Biochemist: The target is a STAS domain-containing protein from Devosia, or possibly one domain of it: MDLDALEGVRETLIEACDIGAVSIDAGAVERVATNGLFLLLSAAESARAHAVSFAIHNPSSVLLAAIDRLGLAERFKGLI

The starting binder is a nanobody, numbered sequentially along its chain: QVQLVESGGGVVQTGDSLMLSCTVSGHTSGIKASGWFRQTPRKQREFVAAIQLRQGILIYGNSVKGRFTVSRDNAKNMVYLRMNSLKPEDTAVYFCAVSRSNRLMRPIGNEDDYWGQGTQVTVSS

Folding the sequences together gives this model.
């Protein structure tokens, strides 16, 4: 899985607004672009605005390392 | 076509756990989403949970959030629903479904959706 492909996730979040919780299984994340991290934060904020619970489960070591390297650990607290 | 066979249903008590399995066979190329629905005799089919296969997005109905977990084993073409902290309200026929679209969350399926025959789960008080 490649976080650069998260543009398609937005349509799924729109459909999920009235259904329930959204979780992302990030265990297969092998590449992380800076834009991918901010897309995840934007997705979490959109879910919050629509009263949809949002969580990231099973984050890969690559994803965690990228969050740390960019100093975003506090921004992802509560999402992981 | 695509064939789905559910298993793992049964009679359990309030608070128990149960895991449902679904074997997906046939022309499985192009399937983008897998999930579970449930049906009681007096209500419309209710969305339970789904997984969008490429992005790994998991979606849960509000009534099952935090209690149920959907997962998939791609090598075995299996879809699972782990149900914890079961309540009498969870009593239903549970259906496995797959879709060639990313939109597997509506109670009324479409022409890209395939459904199993269902497995009964009964939760006693």
């Amino acid at each position: 899985m490649d976080l650069d492909a998260l543009e398609g996730v937005r349509e799924t979040l729109i459909e999920a607004c009235d259904i329930g919780a959204v979780s992302i299984d990030a265990g297969a994340v092998e590449r992380v672009a800076t834009n991918g991290l901010f897309l995840l934060l934007s997705a979490a904020e959109s879910a919050r605005a629509h009263a949809v619970s949002f969580a990231i489960h099973n984050p890969s070591s690559v994803l965690l390392a990228a969050i740390d390297r960019l100093g975003l650990a506090e921004r992802f607290k509560g999402l992981i | 076509q695509v064939q789905l066979v559910e298993s793992g249903g049964g009679v359990v008590q309030t608070g128990d756990s149960l895991m449902l399995s679904c074997t997906v066979s046939g022309h499985t190329s192009g399937i983008k989403a897998s999930g579970w629905f449930r049906q009681t005799p007096r209500k419309q089919r209710e969305f339970v949970a789904a997984i969008q296969l490429r992005q790994g997005i998991l979606i849960y109905g509000n009534s099952v959030k935090g209690r149920f977990t959907v997962s998939r084993d791609n090598a075995k073409n299996m879809v699972y629903l782990r149900m914890n902290s079961l309540k009498p309200e969870d009593t239903a026929v549970y259906f496995c479904a797959v879709s060639r679209s990313n939109r597997l969350m509506r109670p009324i399926g479409n022409e890209d959706d395939y459904w199993g025959q269902g497995t009964q789960v009964t939760v006693s008080s």

How does it sit on the target?

Structural biologist: It has no reliably predicted position. All structures and binding changes here are computed, and none is confirmed by measurement.

Biochemist: The first trial changes the binder's CDR2: arginine 54 to lysine, glycine 56 to serine, isoleucine 57 to arginine and leucine 58 to asparagine. True or false: this is predicted to cost binding.

Structural biologist: True, binding is predicted to drop. The loop trades hydrophobic side chains for polar ones, but neither design docks convincingly, so contacts cannot explain the loss.

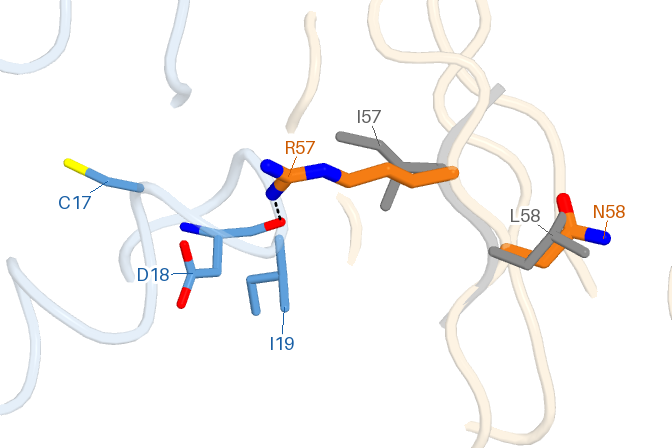
Binder Ile57 to Arg and Leu58 to Asn near target Cys17, Asp18 and Ile19, the old binder overlaid on the new pose, with old side chains gray, new ones orange and target residues blue. In every panel, a dashed line is a polar contact in that particular model; the discussion ignores those that don't recur across predictions.

Biochemist: Is weaker binding predicted for glycine 56 to proline, with arginine 103 to threonine in CDR3?

Structural biologist: No, comparable binding is predicted. Proline restricts the backbone and threonine removes a charge, but the placement stays uncertain. The starting design remains the parent.

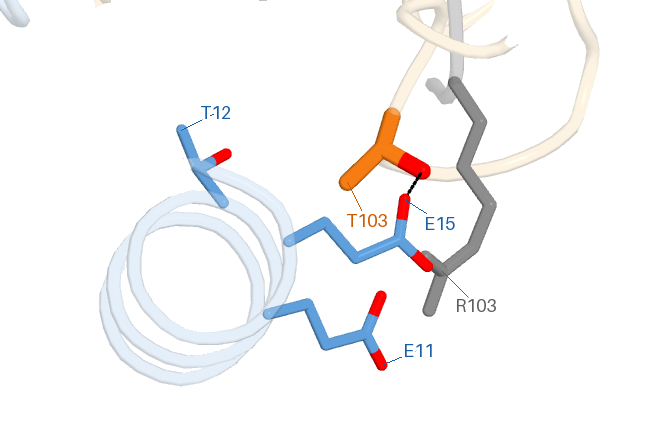
Binder Arg103 to Thr, with target Glu11, Thr12 and Glu15.

Biochemist: Give a verdict on glutamine 52 to leucine, glutamine 55 to glutamate, methionine 105 to lysine and isoleucine 108 to arginine: tighter, looser or the same?

Structural biologist: Looser, by prediction. Hydrophobic CDR3 residues become charged while CDR2 also changes, and without a dependable pose I cannot assign blame.

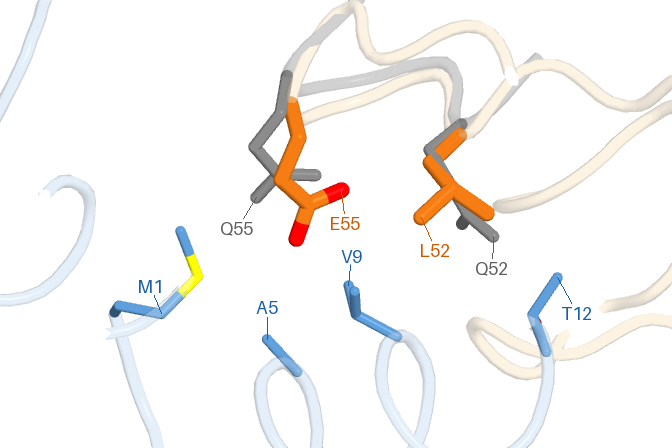
Binder Gln55 to Glu and Gln52 to Leu near target Met1, Ala5, Val9 and Thr12, the old binder overlaid on the new pose.

Biochemist: True or false: isoleucine 57 to glutamate with isoleucine 59 to threonine sacrifices predicted binding.

Structural biologist: True, the model predicts a loss. Both substitutions remove nonpolar surface from CDR2, which could matter, though there is no trustworthy interface to check.

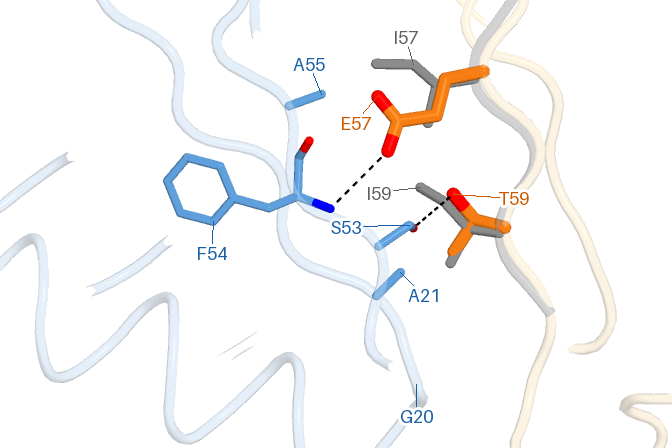
Binder Ile57 to Glu and Ile59 to Thr near target Gly20, Ala21, Ser53, Phe54 and Ala55, the old binder overlaid on the new pose.

Biochemist: Is weaker binding expected with glutamine 52 to arginine, arginine 54 to tryptophan, leucine 58 to glutamine and isoleucine 59 to methionine?

Structural biologist: Yes, weaker binding is predicted. This rearranges charge and bulk across CDR2 without settling the nanobody anywhere, so the cause is unclear.

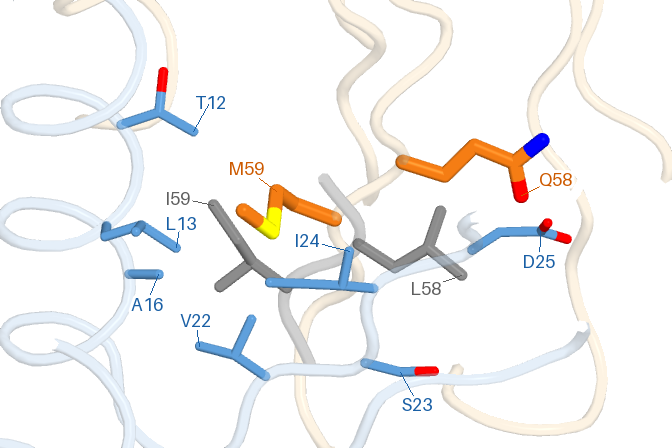
Binder Ile59 to Met and Leu58 to Gln, with target Thr12, Leu13, Ala16 and Val22 to Asp25.

Biochemist: Your verdict on isoleucine 57 to valine, leucine 58 to lysine and, in CDR3, asparagine 102 to isoleucine?

Structural biologist: Looser, as computed. Valine is a conservative trim, while the others swap polar and nonpolar character. With the docking unresolved, their effects cannot be separated.

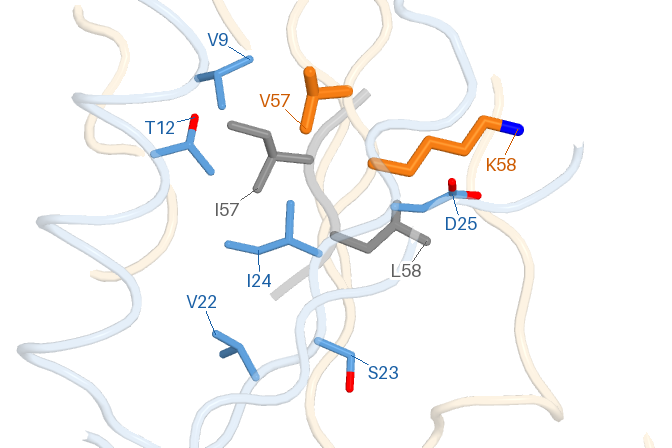
Binder Ile57 to Val and Leu58 to Lys, with target Val9, Thr12 and Val22 to Asp25.

Biochemist: True or false: isoleucine 57 to aspartate with isoleucine 59 to phenylalanine is expected to cost binding.

Structural biologist: True, in the prediction. There are still no reliable contacts, but every variant with a charge at 57 has fared worse, always alongside other substitutions.

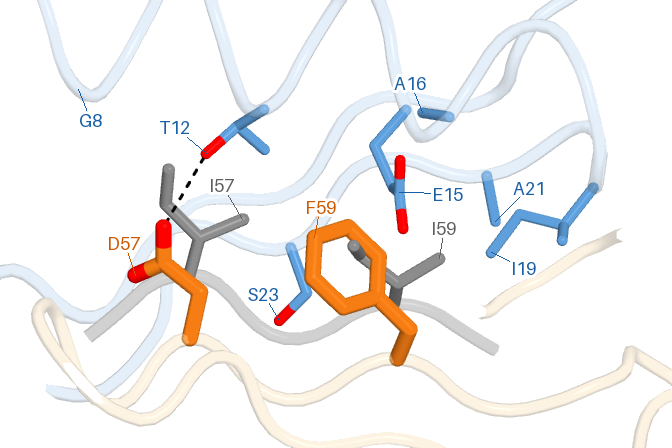
Binder Ile59 to Phe and Ile57 to Asp, with target residues including Thr12, Ala16, Ile19 and Ser23.

Biochemist: Would arginine 54 to serine, leucine 58 to threonine, methionine 105 to lysine and arginine 106 to serine be expected to bind less well than the parent?

Structural biologist: Yes, that is the prediction. Both loops lose hydrophobic bulk and an arginine. No credible complex emerges to show which matters.

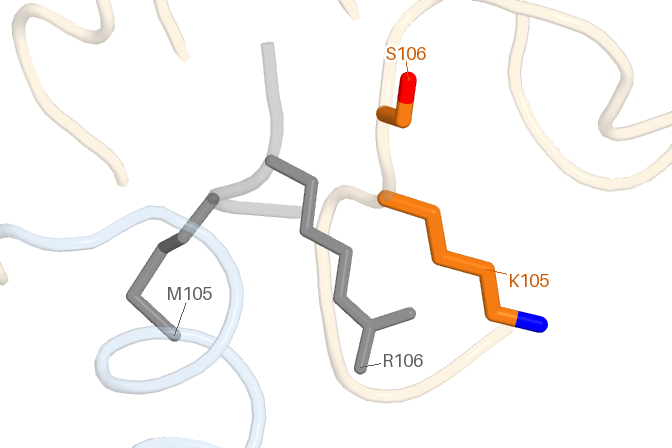
Binder Met105 to Lys and Arg106 to Ser, the old binder overlaid on the new pose, with no target residue near enough to draw.

Biochemist: Leucine 58 to methionine with asparagine 102 to serine: tighter, looser or the same?

Structural biologist: Tighter, by prediction, and this becomes the parent. A defined pose appears. Binder Met58 lies against target Ser23, and their backbones hydrogen-bond, as do those of binder Gly56 and target Asp25. CDR2 thus appears to pair with a target strand, while binder Ile57 nestles against target Ala5, Val9 and Ile24. Binder Ser102 has no persistent contact, but neither substitution appears alone, so Met58 cannot take sole credit.

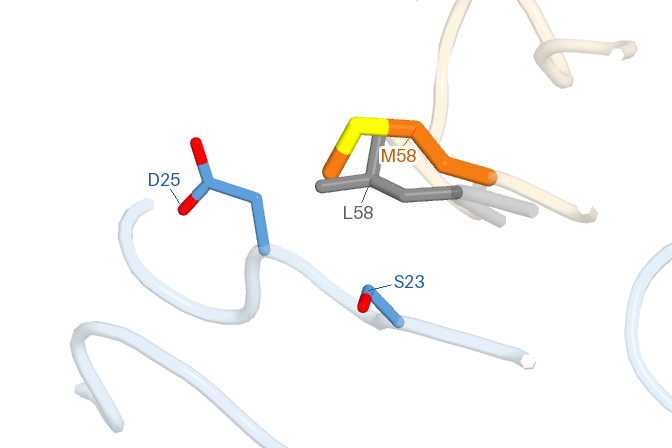
Binder Leu58 to Met, with target Ser23 and Asp25.

Biochemist: True or false: glutamine 55 to arginine, glycine 56 to aspartate and isoleucine 57 to arginine cost this parent some predicted binding.

Structural biologist: True, the predicted loss is large, and the defined pose disappears. In the parent, binder Gln55 rests on target Asp2 and Ala5, Gly56 bonds to the strand, and Ile57 covers a hydrophobic patch. Burying arginine there is plausibly costly, and aspartate at 56 might repel target Asp25.

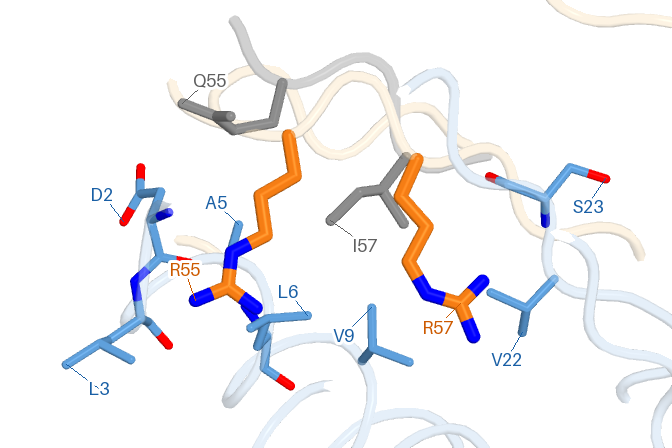
Binder Ile57 to Arg and Gln55 to Arg near target Asp2, Ala5, Val9 and Ser23, the variant overlaid on the earlier pose.

Biochemist: Would weaker binding be predicted for isoleucine 57 to phenylalanine, methionine 58 to leucine, serine 102 to threonine and arginine 103 to leucine?

Structural biologist: Yes, much weaker binding is predicted, with no settled placement. Phenylalanine may be too bulky for the patch around target Val9 and Ile24. But the binder also gives up Met58, against target Ser23, and Arg103, against target Glu15, so bulk is only one candidate.

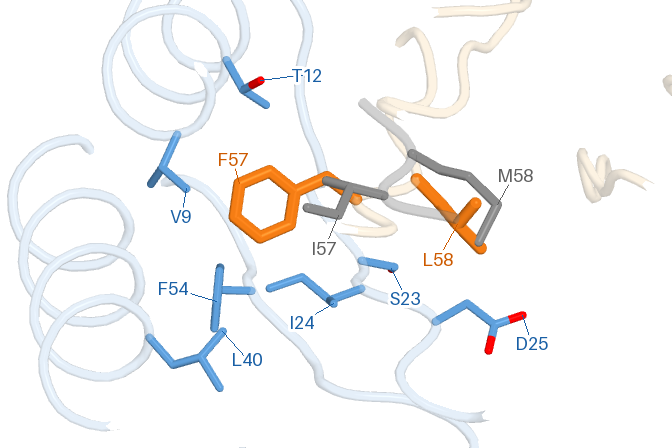
Binder Ile57 to Phe and Met58 to Leu, with target residues including Val9, Ser23, Ile24 and Asp25.

Biochemist: Give a verdict on glycine 56 to serine, isoleucine 57 to valine, methionine 58 to phenylalanine and, in CDR3, proline 107 to serine.

Structural biologist: Tighter in the model, and all are carried into the new parent. Binder Ser56 keeps the backbone bond to target Asp25 and adds contact with Met1. Binder Val57 still meets target Val9 and Ile24, though not Ala5, and Phe58 preserves the bonding and packing at target Ser23. Position 107 has no lasting contact before or after. Valine and phenylalanine suit extended strands, which may help, but the gain belongs to the set.

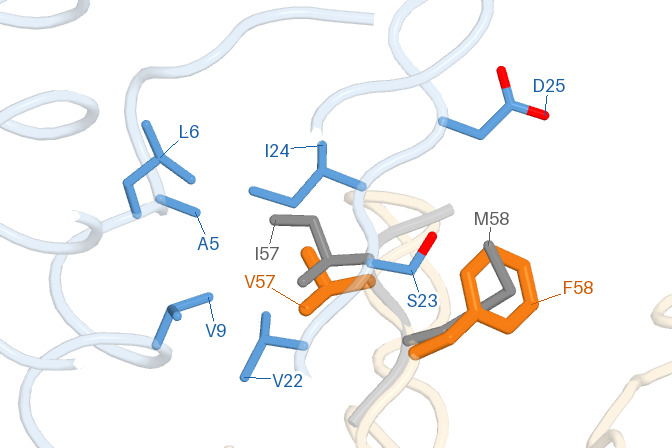
Binder Ile57 to Val and Met58 to Phe, with target Ala5, Leu6, Val9 and Val22 to Asp25.

Biochemist: True or false: arginine 103 to serine with aspartate 112 to serine, both in CDR3, is expected to cost binding.

Structural biologist: False; predicted binding is about the same, and the parent stays. Binder Arg103 forms salt bridges with target Glu11 and Glu15, whereas Ser103 hydrogen-bonds to target Thr12. Position 112 makes no regular contact either way. Exposed salt bridges compete with water, which may be why these seem dispensable.

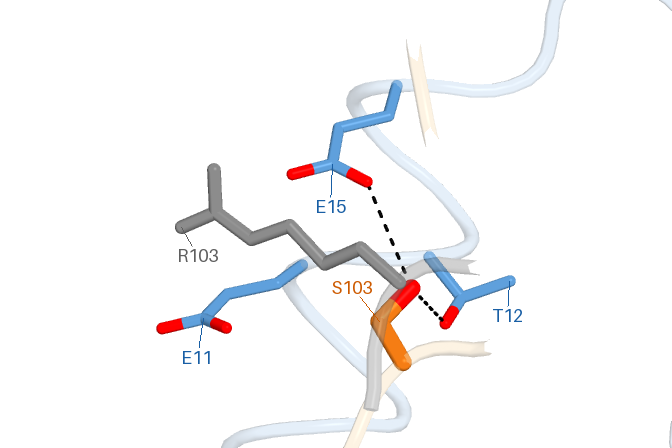
Binder Arg103 to Ser, with target Glu11, Thr12 and Glu15.

Biochemist: Is weaker binding expected from glutamine 52 to asparagine, arginine 54 to lysine and methionine 105 to lysine?

Structural biologist: Yes, far weaker binding is predicted, and the pose becomes uncertain. In the parent, binder Gln52 only grazes target Gly8 and Val9, and Arg54 just brushes target Met1. Binder Met105 sits against target Ile19, so I suspect the lysine there, which brings charge to a hydrophobic contact.

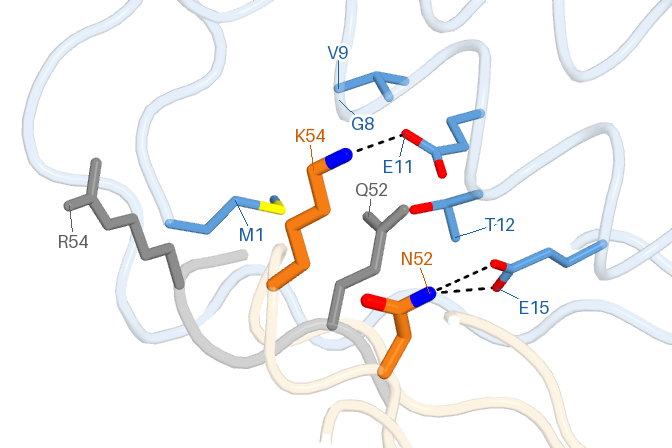
Binder Gln52 to Asn and Arg54 to Lys, with target Met1, Gly8, Val9, Glu11, Thr12 and Glu15.

Biochemist: Glutamine 55 to lysine with arginine 103 to serine: tighter, looser or the same?

Structural biologist: Much looser, by prediction, with no reliable docking. The parent's Gln55 lies on target Ala5, and its Arg103 pairs with the target's glutamates. Since Ser103 is tolerated alongside Ser112, Lys55 is the likelier cause, perhaps because its charge sits poorly against alanine.

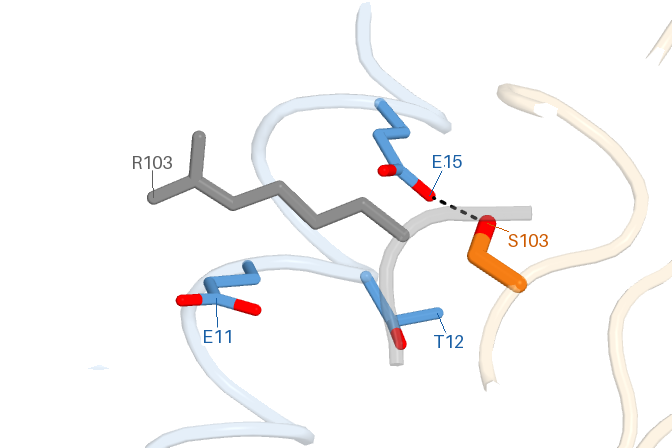
Binder Arg103 to Ser, with target Glu11, Thr12 and Glu15.

Biochemist: True or false: glutamine 52 to leucine with arginine 54 to leucine lowers computed binding.

Structural biologist: True, a loss is predicted. Binder Leu52 trades light contact with target Gly8 and Val9 for packing on Thr12, and Leu54 loses touch with target Met1. The nanobody shifts, so Val57 leaves target Val9 and Ile24, and Phe58 stops packing against target Ser23. The new contact apparently does not repay those losses.

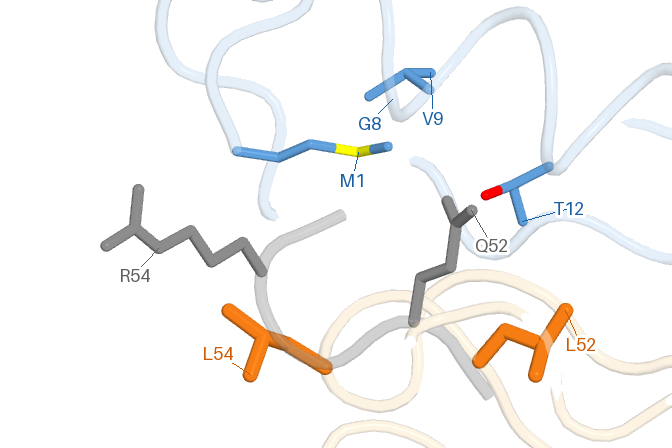
Binder Gln52 to Leu and Arg54 to Leu, with target Met1, Gly8, Val9 and Thr12.

Biochemist: Is weaker binding predicted for valine 57 to isoleucine, phenylalanine 58 to tyrosine, isoleucine 59 to valine and serine 102 to threonine?

Structural biologist: Yes, a steep predicted fall, leaving no dependable pose. The parent's Val57 and Phe58 line the target strand, its Ile59 touches target Ile19 and Val22, and its Ser102 skims target Gly8. Isoleucine fits at 57 in an earlier parent, so shortening 59 or enlarging 58 or 102 seems more suspect. Even conservative substitutions can add up.

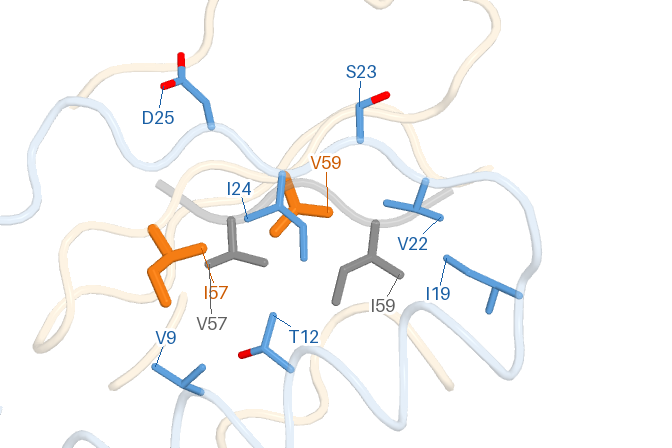
Binder Val57 to Ile and Ile59 to Val, with target Val9, Thr12, Ile19 and Val22 to Asp25.

Biochemist: Your verdict on glutamine 52 to asparagine, arginine 54 to lysine and arginine 103 to serine?

Structural biologist: Much tighter, by prediction, and all are kept. Binder Asn52 replaces glancing contacts with a hydrogen bond to target Asp2 and packing on Ala5. Binder Lys54 rests against Asp2, where Arg54 only brushes Met1, and Ser103 exchanges the salt bridges for a hydrogen bond to target Thr12. Elsewhere, binder Lys32 gains a salt bridge to target Asp4, Ser102 bonds to Asp4's backbone, and Val57 moves from target Val9 to Ala5.

The shorter side chains may let the loops seat better along the target's helix. The same Asn52 and Lys54 fare badly with Lys105 and Arg103, which strengthens the suspicion of Lys105, although they may also need Ser103.

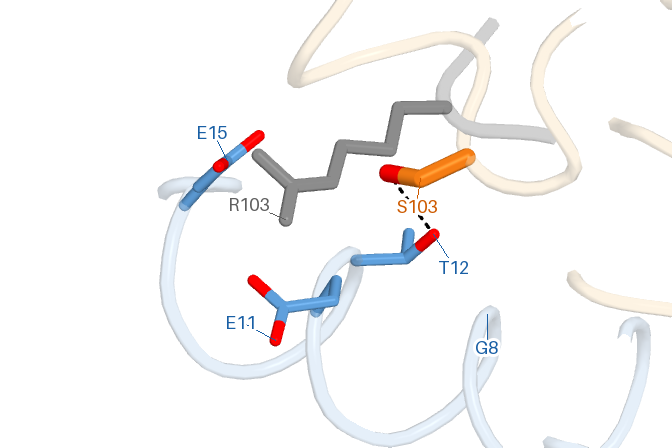
Binder Arg103 to Ser, with target Gly8, Glu11, Thr12 and Glu15.

Biochemist: Which design is best overall?

Structural biologist: That one, with a confidently modelled interface and far better predicted binding than the start. It carries the substitutions to Asn52, Lys54, Ser56, Val57, Phe58, Ser102, Ser103 and Ser107: QVQLVESGGGVVQTGDSLMLSCTVSGHTSGIKASGWFRQTPRKQREFVAAINLKQSVFIYGNSVKGRFTVSRDNAKNMVYLRMNSLKPEDTAVYFCAVSRSSSLMRSIGNEDDYWGQGTQVTVSS

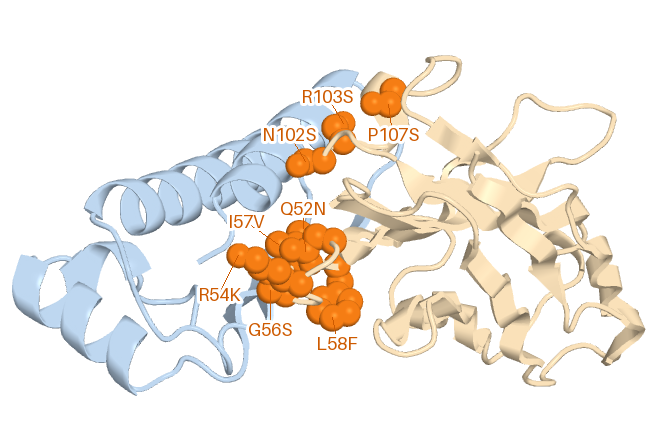
The whole final complex, target pale blue and binder pale orange, with side chains that differ from the start as orange spheres.

Biochemist: What does this target want from a binder?

Structural biologist: The predictions favor backbone pairing along target Asp18 to Asp25, through binder Ser56, Phe58 and framework Tyr60 and Asn62. Beside it they favor aliphatic side chains: binder Val57 on target Ala5 and Ile24, Ile59 on Val9, Thr12, Ile19 and Val22, and Met105 on Thr12 and Ala16. The binder's framework Phe47 also covers target Ile19.

Along the helix and the residues leading into it, they favor small polar groups at binder 52, 102 and 103, and positive charges facing acids: binder Lys54 by target Asp2, Lys32 with Asp4, and Arg106 with Glu11 and Glu15.

They disfavor charge at binder 55, 57 or 105, replacing Ile59, and paired leucines at 52 and 54. Those warnings all come from combined substitutions, so each is an inference.